Antibody Fv designs against ribosomal protein bS6

The target is small ribosomal subunit protein bS6 from Bacillota: MVIYPPNLEEEELEAAKEKLKQTVTDNGGKLGEIKEMGKRRLAYEINNLREGIYQVVNFEAENPDVVNELDRVIKIDDRYVRHLIVNMTKDRKE

The starting Fv, with each chain numbered sequentially as shown, is: VH: EVQLEQSGAELMKPGASVKISCKATGYIDPFDFVEWIKQRPGHSLEWIGEILPILNEAYYNEKVKGKVTFTADASSNTAYMQLSSLTSEDSAVYYCARNSGYIEYWGQGTTLTVSS VL: DIELTQSPATLSVTPGDSVSLSCRASQSISRNLHWYQQKSHESPRLLIKYASTLLSGIPSRFSGSGSGTDFTLSINSVETEDFGVYFCQQGYSTPFTFGGGTKLDIK

Modelled complex:
Amino acid sequence: MVIYPPNLEEEELEAAKEKLKQTVTDNGGKLGEIKEMGKRRLAYEINNLREGIYQVVNFEAENPDVVNELDRVIKIDDRYVRHLIVNMTKDRKE
Amino acid sequence: EVQLEQSGAELMKPGASVKISCKATGYIDPFDFVEWIKQRPGHSLEWIGEILPILNEAYYNEKVKGKVTFTADASSNTAYMQLSSLTSEDSAVYYCARNSGYIEYWGQGTTLTVSS
Amino acid sequence: DIELTQSPATLSVTPGDSVSLSCRASQSISRNLHWYQQKSHESPRLLIKYASTLLSGIPSRFSGSGSGTDFTLSINSVETEDFGVYFCQQGYSTPFTFGGGTKLDIK
């Protein structure tokens, strides 16, 4: 899950989304379903923002390189407000 | 596919509190929001708010702030809505629903009746 | 808050008629508009997501169109099972909001 600033220009927002997808594929990951969750209020203020654009990106990875590079890329780029990466390889439905 | 099962109907007196549960079964995306929606008889649907269960972070419609509390237990895939200081205005059917970018899966609804 | 205005409030038709239901947003919501059907004593059922994308299992007689502020749900050749209330809902930004509904009634 990734949160973008609410006031990015359309071109800049799409560039940030594309960079995220490219980071997955460049590091041996396979993109899955991408969910656009919309603009939402944040639970608390982050970087003087009270709203953010939420996106969920699913991907498959066989090693930690994808996760580590995603974490690094997101942390150094101000176009990403918040992120959370969750490992879903264990089947927990039941 | 996900199925949502809500707790049963409630008959309450003014001033009481009630907690409605919403259990998810089937395939569950941990980043789906759980939406809570109110419908009074003969009225439209009113969004109360949502919770992101993996973070246990709730987002409320400002119109209901102080009335409602959302919680979630991610290990049991169950979300909860608590209504406090009940009045007759709280009498409605309450739905939970899951949002994965659009609201597709709905619980069966929980009827709350508040009468003196 | 983004207000959604549905019209007409009630629409009485005979099975076999074709109808259009209107939803107007108070500001642009792009295509983030969804249509639901609610029958008496039932939960809402999602028919169309993102203005025009029909959900799996929904009959092809349903279609949606629009972008920005003006949206339409169309039903070709209404069937008896189609009677109920139709709501639009915006998912563009919180608080999410619903239209007042259009009741589709048998004439």

All structures and binding changes here come from a computational model that judges predicted interfaces, and none is measured.

What does the replacement VH Y27S do in CDR-H1, where Tyr27 only grazes target Met88?

Result: It is predicted to be tolerated, and the starting design remains the incumbent, the best so far and the basis for the next design. VH Ser27 has no lasting contact, and VL Tyr50 loses its hydrogen bond to the backbone of target Glu36. Neither the ring nor that bond seems to contribute much.

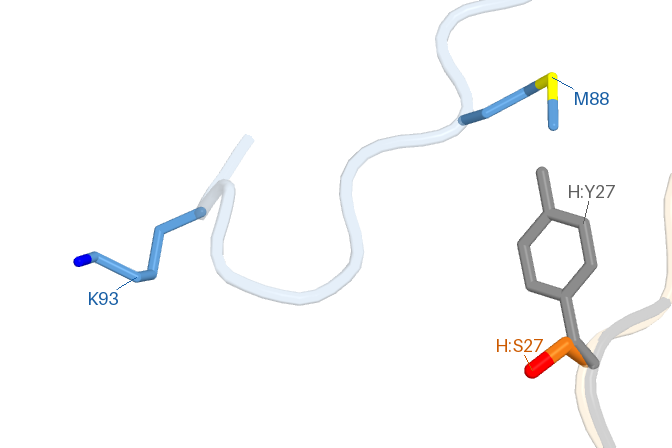
VH Y27S near target Met88 and Lys93, with the old side chain gray, the new one orange and target residues blue. These views use one predicted model apiece and draw its polar contacts as dashes; the text goes by what most predictions agree on, which may be fewer bonds.

VH Asp32 forms a salt bridge with target Lys35. How does the design fare with VH D32P?

Result: It scores level with the incumbent and is set aside. Proline gives up the salt bridge and finds no steady partner. VH Asp29 also pairs with that lysine, which may cushion the loss.

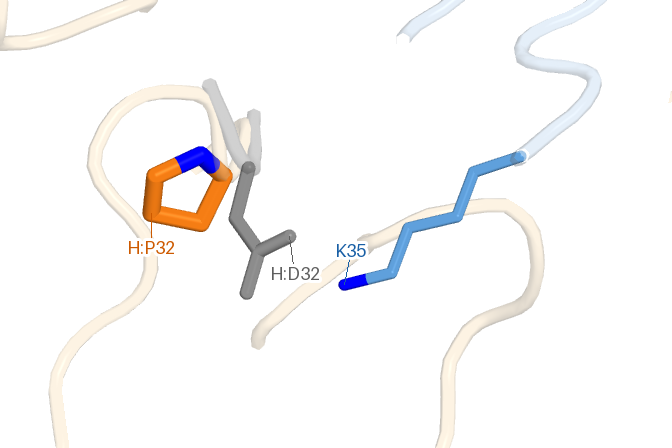
VH D32P beside target Lys35.

In CDR-L3, VL Tyr92 shares a backbone-to-backbone hydrogen bond with target Lys39. What follows from VL Y92E?

Result: Predicted binding hardly moves, so tyrosine stays. VL Glu92 only brushes target Lys39, VL Ser93 and Thr94 lose their contacts with that lysine, and the bond from VL Tyr50 to target Glu36 disappears. The contacts do not explain why these losses cost so little.

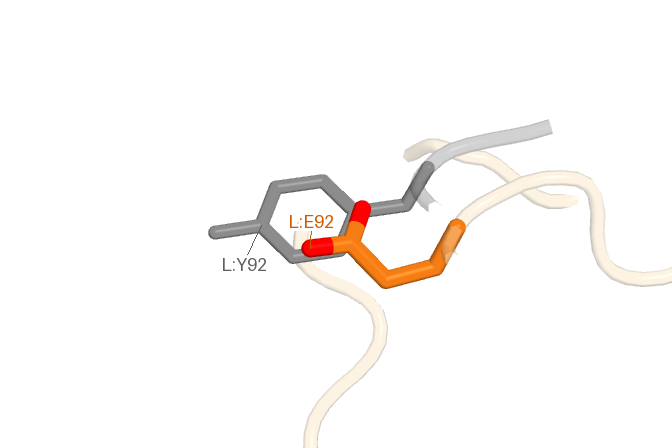
VL Y92E, with no target residue near enough to be drawn.

What happens when VH D29S replaces Asp29, another salt-bridge partner of target Lys35?

Result: The replacement is predicted to be tolerated but is not kept. VH Ser29 makes only glancing contact with the lysine. Taken with VH D32P, this suggests that either aspartate can be spared while the other remains.

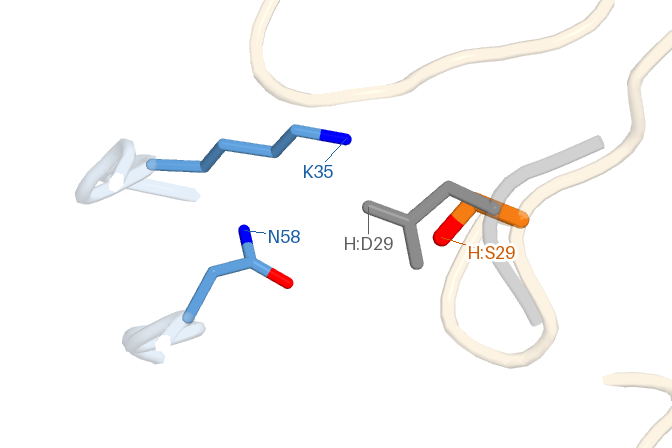
VH D29S with target Lys35 and Asn58.

How does VH Y27L, putting an aliphatic side chain where the ring skims target Met88, affect the design?

Result: It scores about the same as the incumbent, which stands. Like serine, leucine makes no steady contact here, so the position appears peripheral.

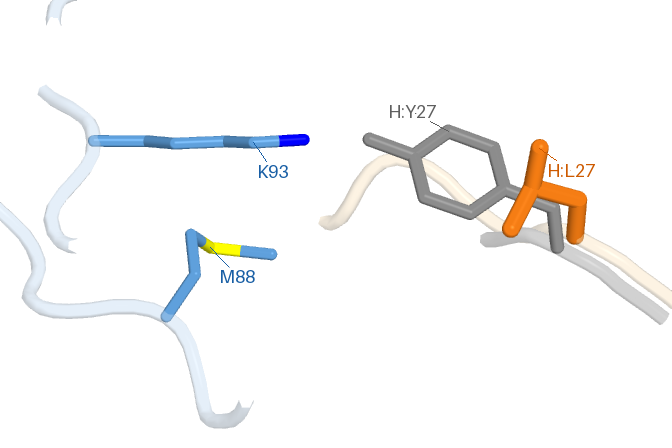
VH Y27L near target Met88 and Lys93.

VH Asn99, in CDR-H3, lightly touches target Met37 and Arg40. What comes of VH N99D?

Result: This replacement is predicted to improve binding, and the design becomes the incumbent. VH Asp99 forms a salt bridge with target Arg40, joining VH Glu35 and Glu50, and the latter now also packs against the arginine. Aspartate adds charge with almost no change in shape, which probably suits a guanidinium group able to engage several acids. That apparently outweighs the lost contacts of VH Tyr59 with target Leu42 and Ala43, and of VL Tyr50 with target Glu36.

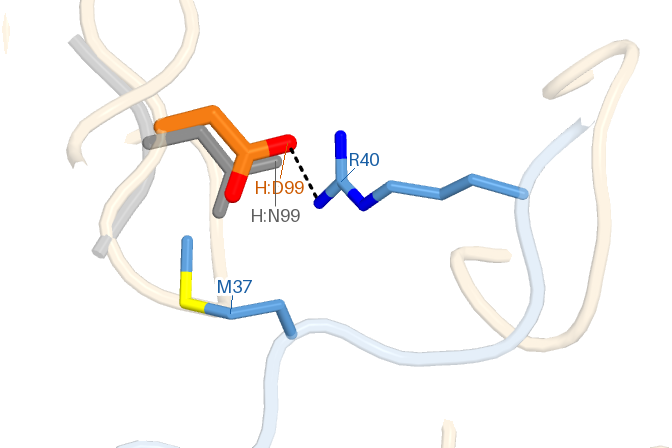
VH N99D with target Met37 and Arg40.

VH Leu55 rests against target Leu84, while VH Gly101 just reaches target Glu36 and Met37. What do VH L55Q and G101D do together?

Result: The pair is predicted to impair binding and is dropped. VH Gln55 still meets target Leu84, and VH Asp101 packs against target Glu36 and Met37, with a backbone hydrogen bond to the former. VH Tyr59 and Ser100 also gain contacts. Placing an acid beside a glutamate, or losing glycine's flexibility, may cost more than these contacts return, but the effects of the two replacements cannot be separated.

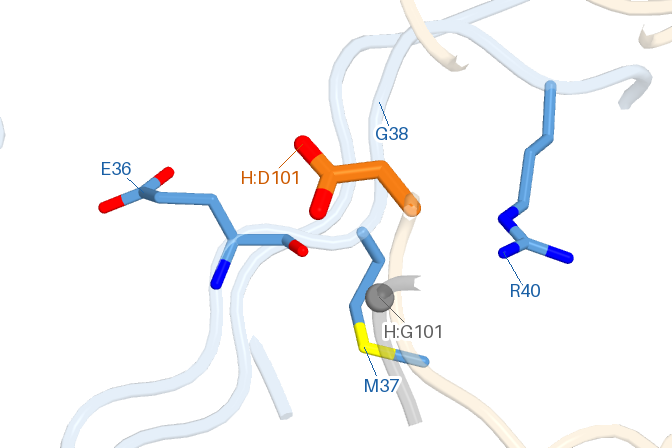
VH G101D with target Glu36, Met37, Gly38 and Arg40.

What if VH Gly101, with its faint contact to target Glu36 and Met37, is changed alone by VH G101N?

Result: The design scores below the incumbent, so glycine stays. VH Asn101 and Ser100 settle against target Met37, and the VH Ser100 backbone hydrogen-bonds to target Arg40, but the VH Asp99 salt bridge is lost. Even a neutral side chain here seems to rearrange the loop unfavorably.

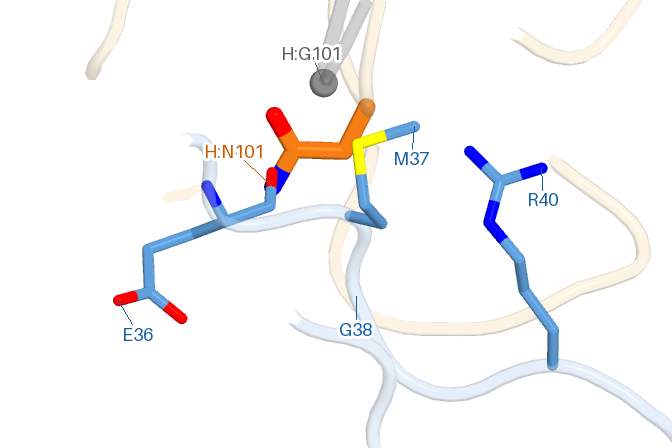
VH G101N with target Glu36, Met37, Gly38 and Arg40.

VL Phe96 lies against target Arg40. What is the effect of adding a hydroxyl through VL F96Y?

Result: Predicted binding is essentially unchanged, and the incumbent holds. VL Tyr96 only skirts target Lys39 and Arg40, with no new hydrogen bond to the target to reward the added polarity.

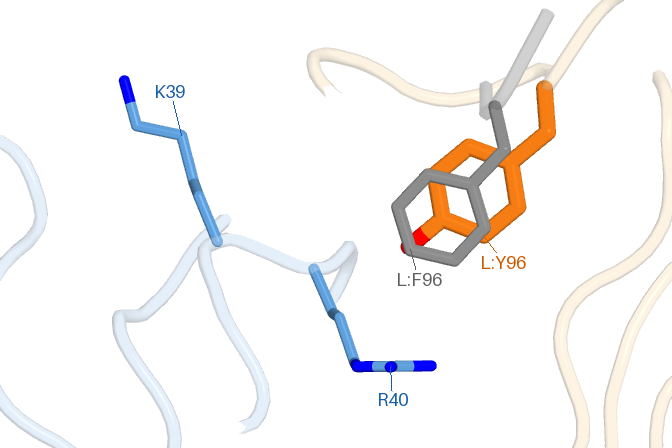
VL F96Y beside target Lys39 and Arg40.

VH Asp99 is salt-bridged to target Arg40. How does the longer acid of VH D99E compare?

Result: It is predicted to be damaging, and aspartate is retained. VH Glu99 keeps the bridge and VH Ser100 gains contact with target Met37, but VH Glu50 no longer packs against target Arg40 and VH Asp32 loses its bridge to target Lys35. The extra methylene probably forces the neighbors to shift, so reach matters as well as charge.

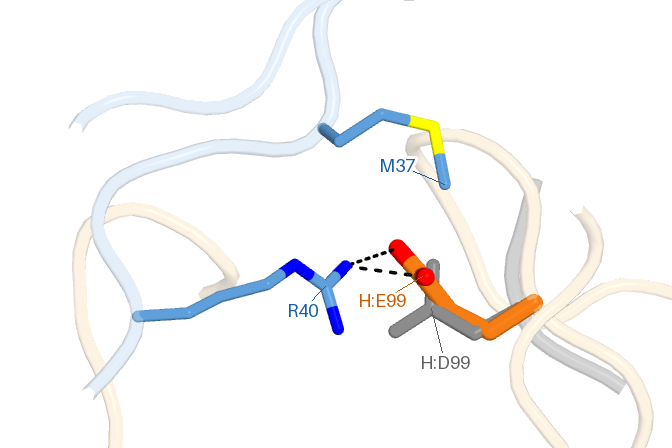
VH D99E with target Met37 and Arg40.

In CDR-L2, VL Leu55 has no stable contact with the target. Does VL L55E make a difference?

Result: The design scores on a par with the incumbent and is not adopted. Glutamate finds no partner either, so its charge presumably lies too far from the target to matter.

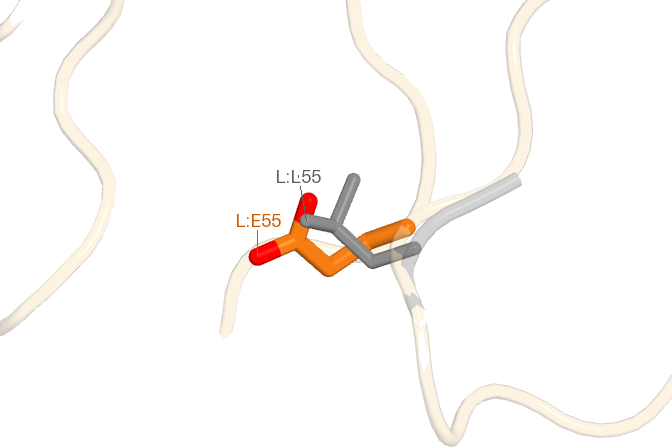
VL L55E, with no target residue close enough to show.

VH Pro30 sits against target Met88. What does VH P30R bring?

Result: Arginine is predicted to be tolerated, without displacing the incumbent. It also lies against the methionine, perhaps using its aliphatic stem as proline uses its ring, and it gains no salt bridge.

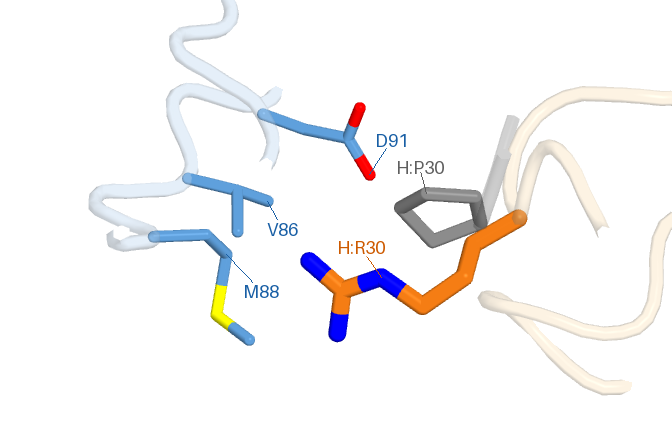
VH P30R with target Val86, Met88 and Asp91.

What about VH I54L in CDR-H2, where Ile54 now makes only marginal contact with target Leu84 and Val86?

Result: No clear change in binding is predicted, and isoleucine stays. VH Leu54 packs against target Leu84, while VH Glu50 loses its packing with target Arg40. This hydrophobic patch seems to accept either isomer.

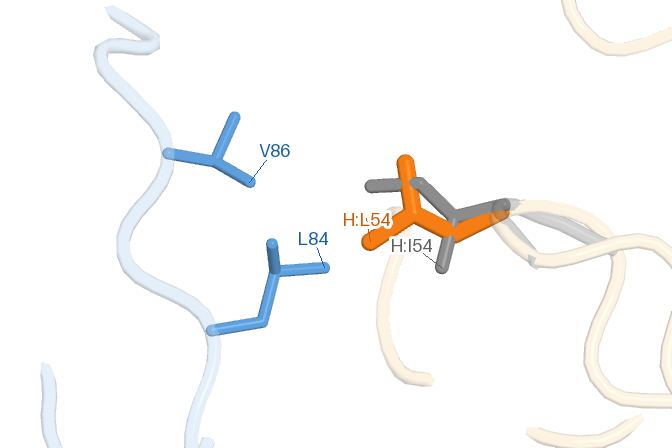
VH I54L with target Leu84 and Val86.

How do VH P30W and G101Y fare together, replacing the proline against target Met88 and the glycine at the edge of target Glu36 and Met37?

Result: The design scores far below the incumbent and is discarded. It cannot be placed reliably on the target, so its contacts are unknown. Crowding by tyrosine would fit the other designs that replace VH Gly101, though tryptophan may share the blame.

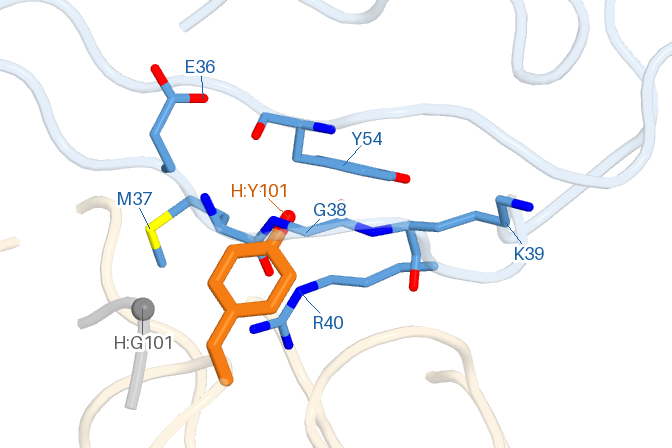
VH G101Y laid onto the earlier design's pose, with target Glu36, Met37, Gly38, Lys39, Arg40 and Tyr54.

With VH Asp99 now present, what does VH D29S do to a design in which VH Asp29 still pairs with target Lys35?

Result: Once more it is predicted to be tolerated and is not carried forward. Serine scarcely reaches the lysine, so this salt bridge appears dispensable in both backgrounds.

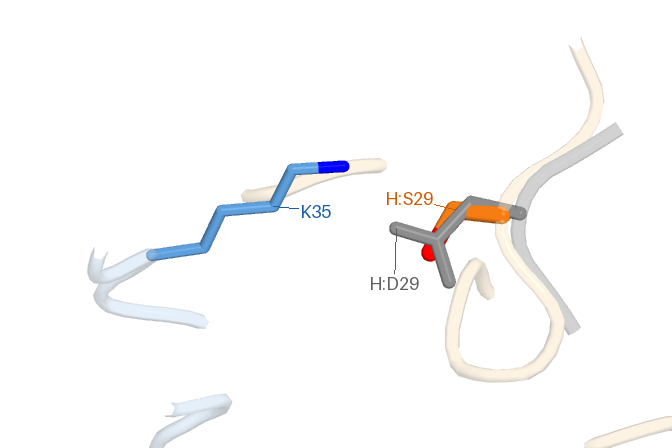
VH D29S beside target Lys35.

VL Thr94 and Phe96 both pack against target Arg40, and the threonine hydrogen-bonds to the backbone of target Arg41. What happens with VL T94S and F96W?

Result: Together they are predicted to be advantageous, and both enter the incumbent. VL Ser94 keeps the bond to target Arg41 and makes a backbone hydrogen bond with target Lys39, but no longer packs against target Arg40. VL Trp96 does lie against that arginine. The broader indole may offer a better surface for the cation while the smaller serine makes room, although neither replacement is tested alone.

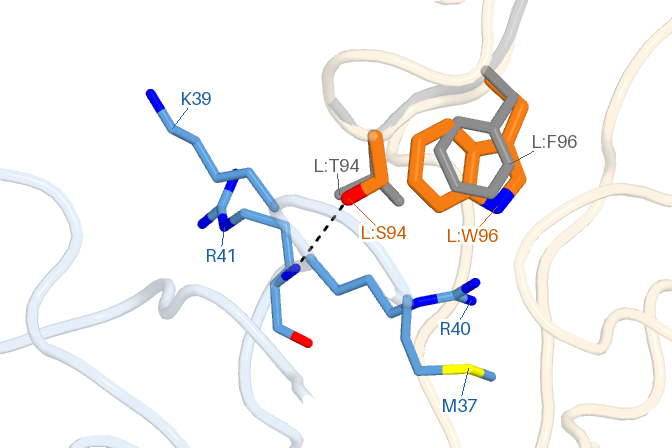
VL T94S and F96W with target Met37, Lys39, Arg40 and Arg41.

VL Ser94 hydrogen-bonds to the target backbone at Lys39 and Arg41. Where does VL S94R lead?

Result: It is predicted to impair binding severely, and serine stays. No dependable bound structure emerges. A long, positive side chain probably fits poorly where a small hydroxyl residue meets the backbone, especially beside target Lys39, Arg40 and Arg41.

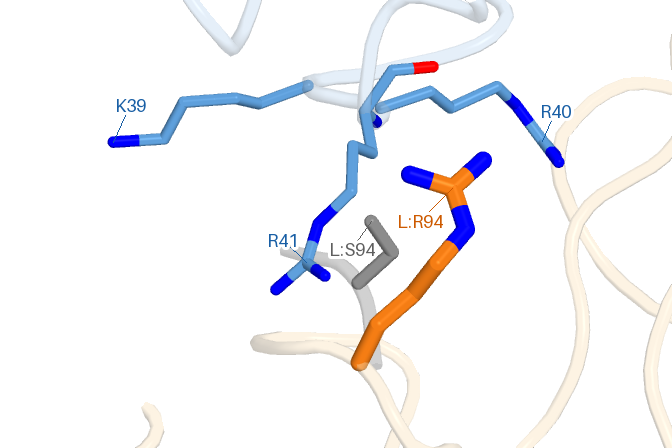
VL S94R with target Lys39, Arg40 and Arg41.

In CDR-H2, VH Tyr59 leans on target Arg41. What does removing its hydroxyl with VH Y59F do?

Result: The design scores above the incumbent and takes its place. VH Phe59 keeps that contact and regains the packing with target Leu42 and Ala43 seen at the start, while VH Ile54 closes against target Val86. Without a hydroxyl to keep solvated, the ring may settle more readily onto this loop's nonpolar surface.

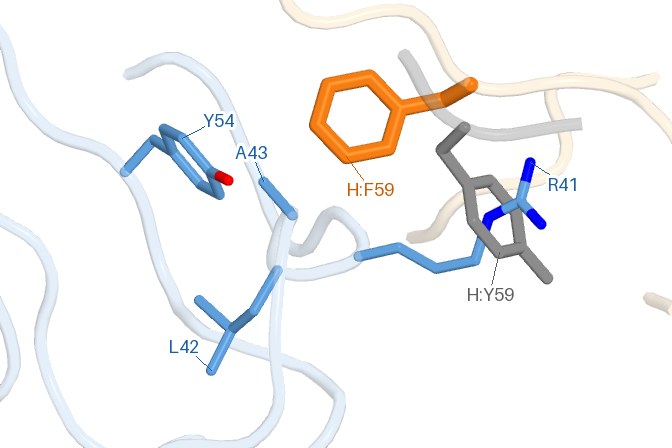
VH Y59F with target Arg41, Leu42, Ala43 and Tyr54.

The best design overall carries VH Y59F and N99D with VL T94S and F96W. It scores far above the start, and its interface is predicted with confidence. Its sequence is: VH: EVQLEQSGAELMKPGASVKISCKATGYIDPFDFVEWIKQRPGHSLEWIGEILPILNEAFYNEKVKGKVTFTADASSNTAYMQLSSLTSEDSAVYYCARDSGYIEYWGQGTTLTVSS VL: DIELTQSPATLSVTPGDSVSLSCRASQSISRNLHWYQQKSHESPRLLIKYASTLLSGIPSRFSGSGSGTDFTLSINSVETEDFGVYFCQQGYSSPWTFGGGTKLDIK

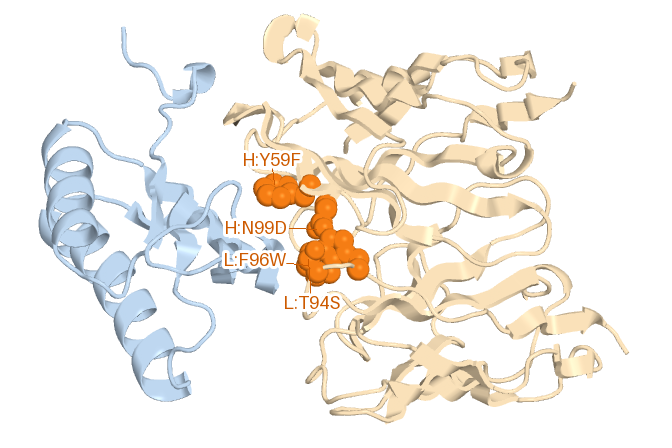
The whole final complex, with the target pale blue, the binder pale orange and side chains that differ from the start as orange spheres.

What, then, does this target want from a binder? The predictions favor surrounding target Arg40 with acids and aromatic rings: VH Glu35, Glu50 and a short aspartate at 99, alongside VH Phe33 and VL Trp96, the last favored in combination with VL Ser94. A small hydroxyl residue suits VL 94, next to the target backbone. Nonpolar side chains cover the neighboring surface, with VH Phe59 on the target's Arg41 to Ala43 loop and VH Phe31 on target Met1, Val56, Leu84 and Val86, while VH Glu57 pairs with target Arg82. The roles of VH 31, 33, 35, 50 and 57 rest on modelled contacts alone, since none is varied.

The predictions leave latitude at VH 27, 30 and 54, at VL 55 and 92, and at either aspartate facing target Lys35. They favor keeping glycine at VH 101 and avoiding a longer acid at VH 99 or arginine at VL 94. Added contacts around CDR-H3 do not by themselves improve predicted binding, and preserving the arrangement around target Arg40 appears to matter more.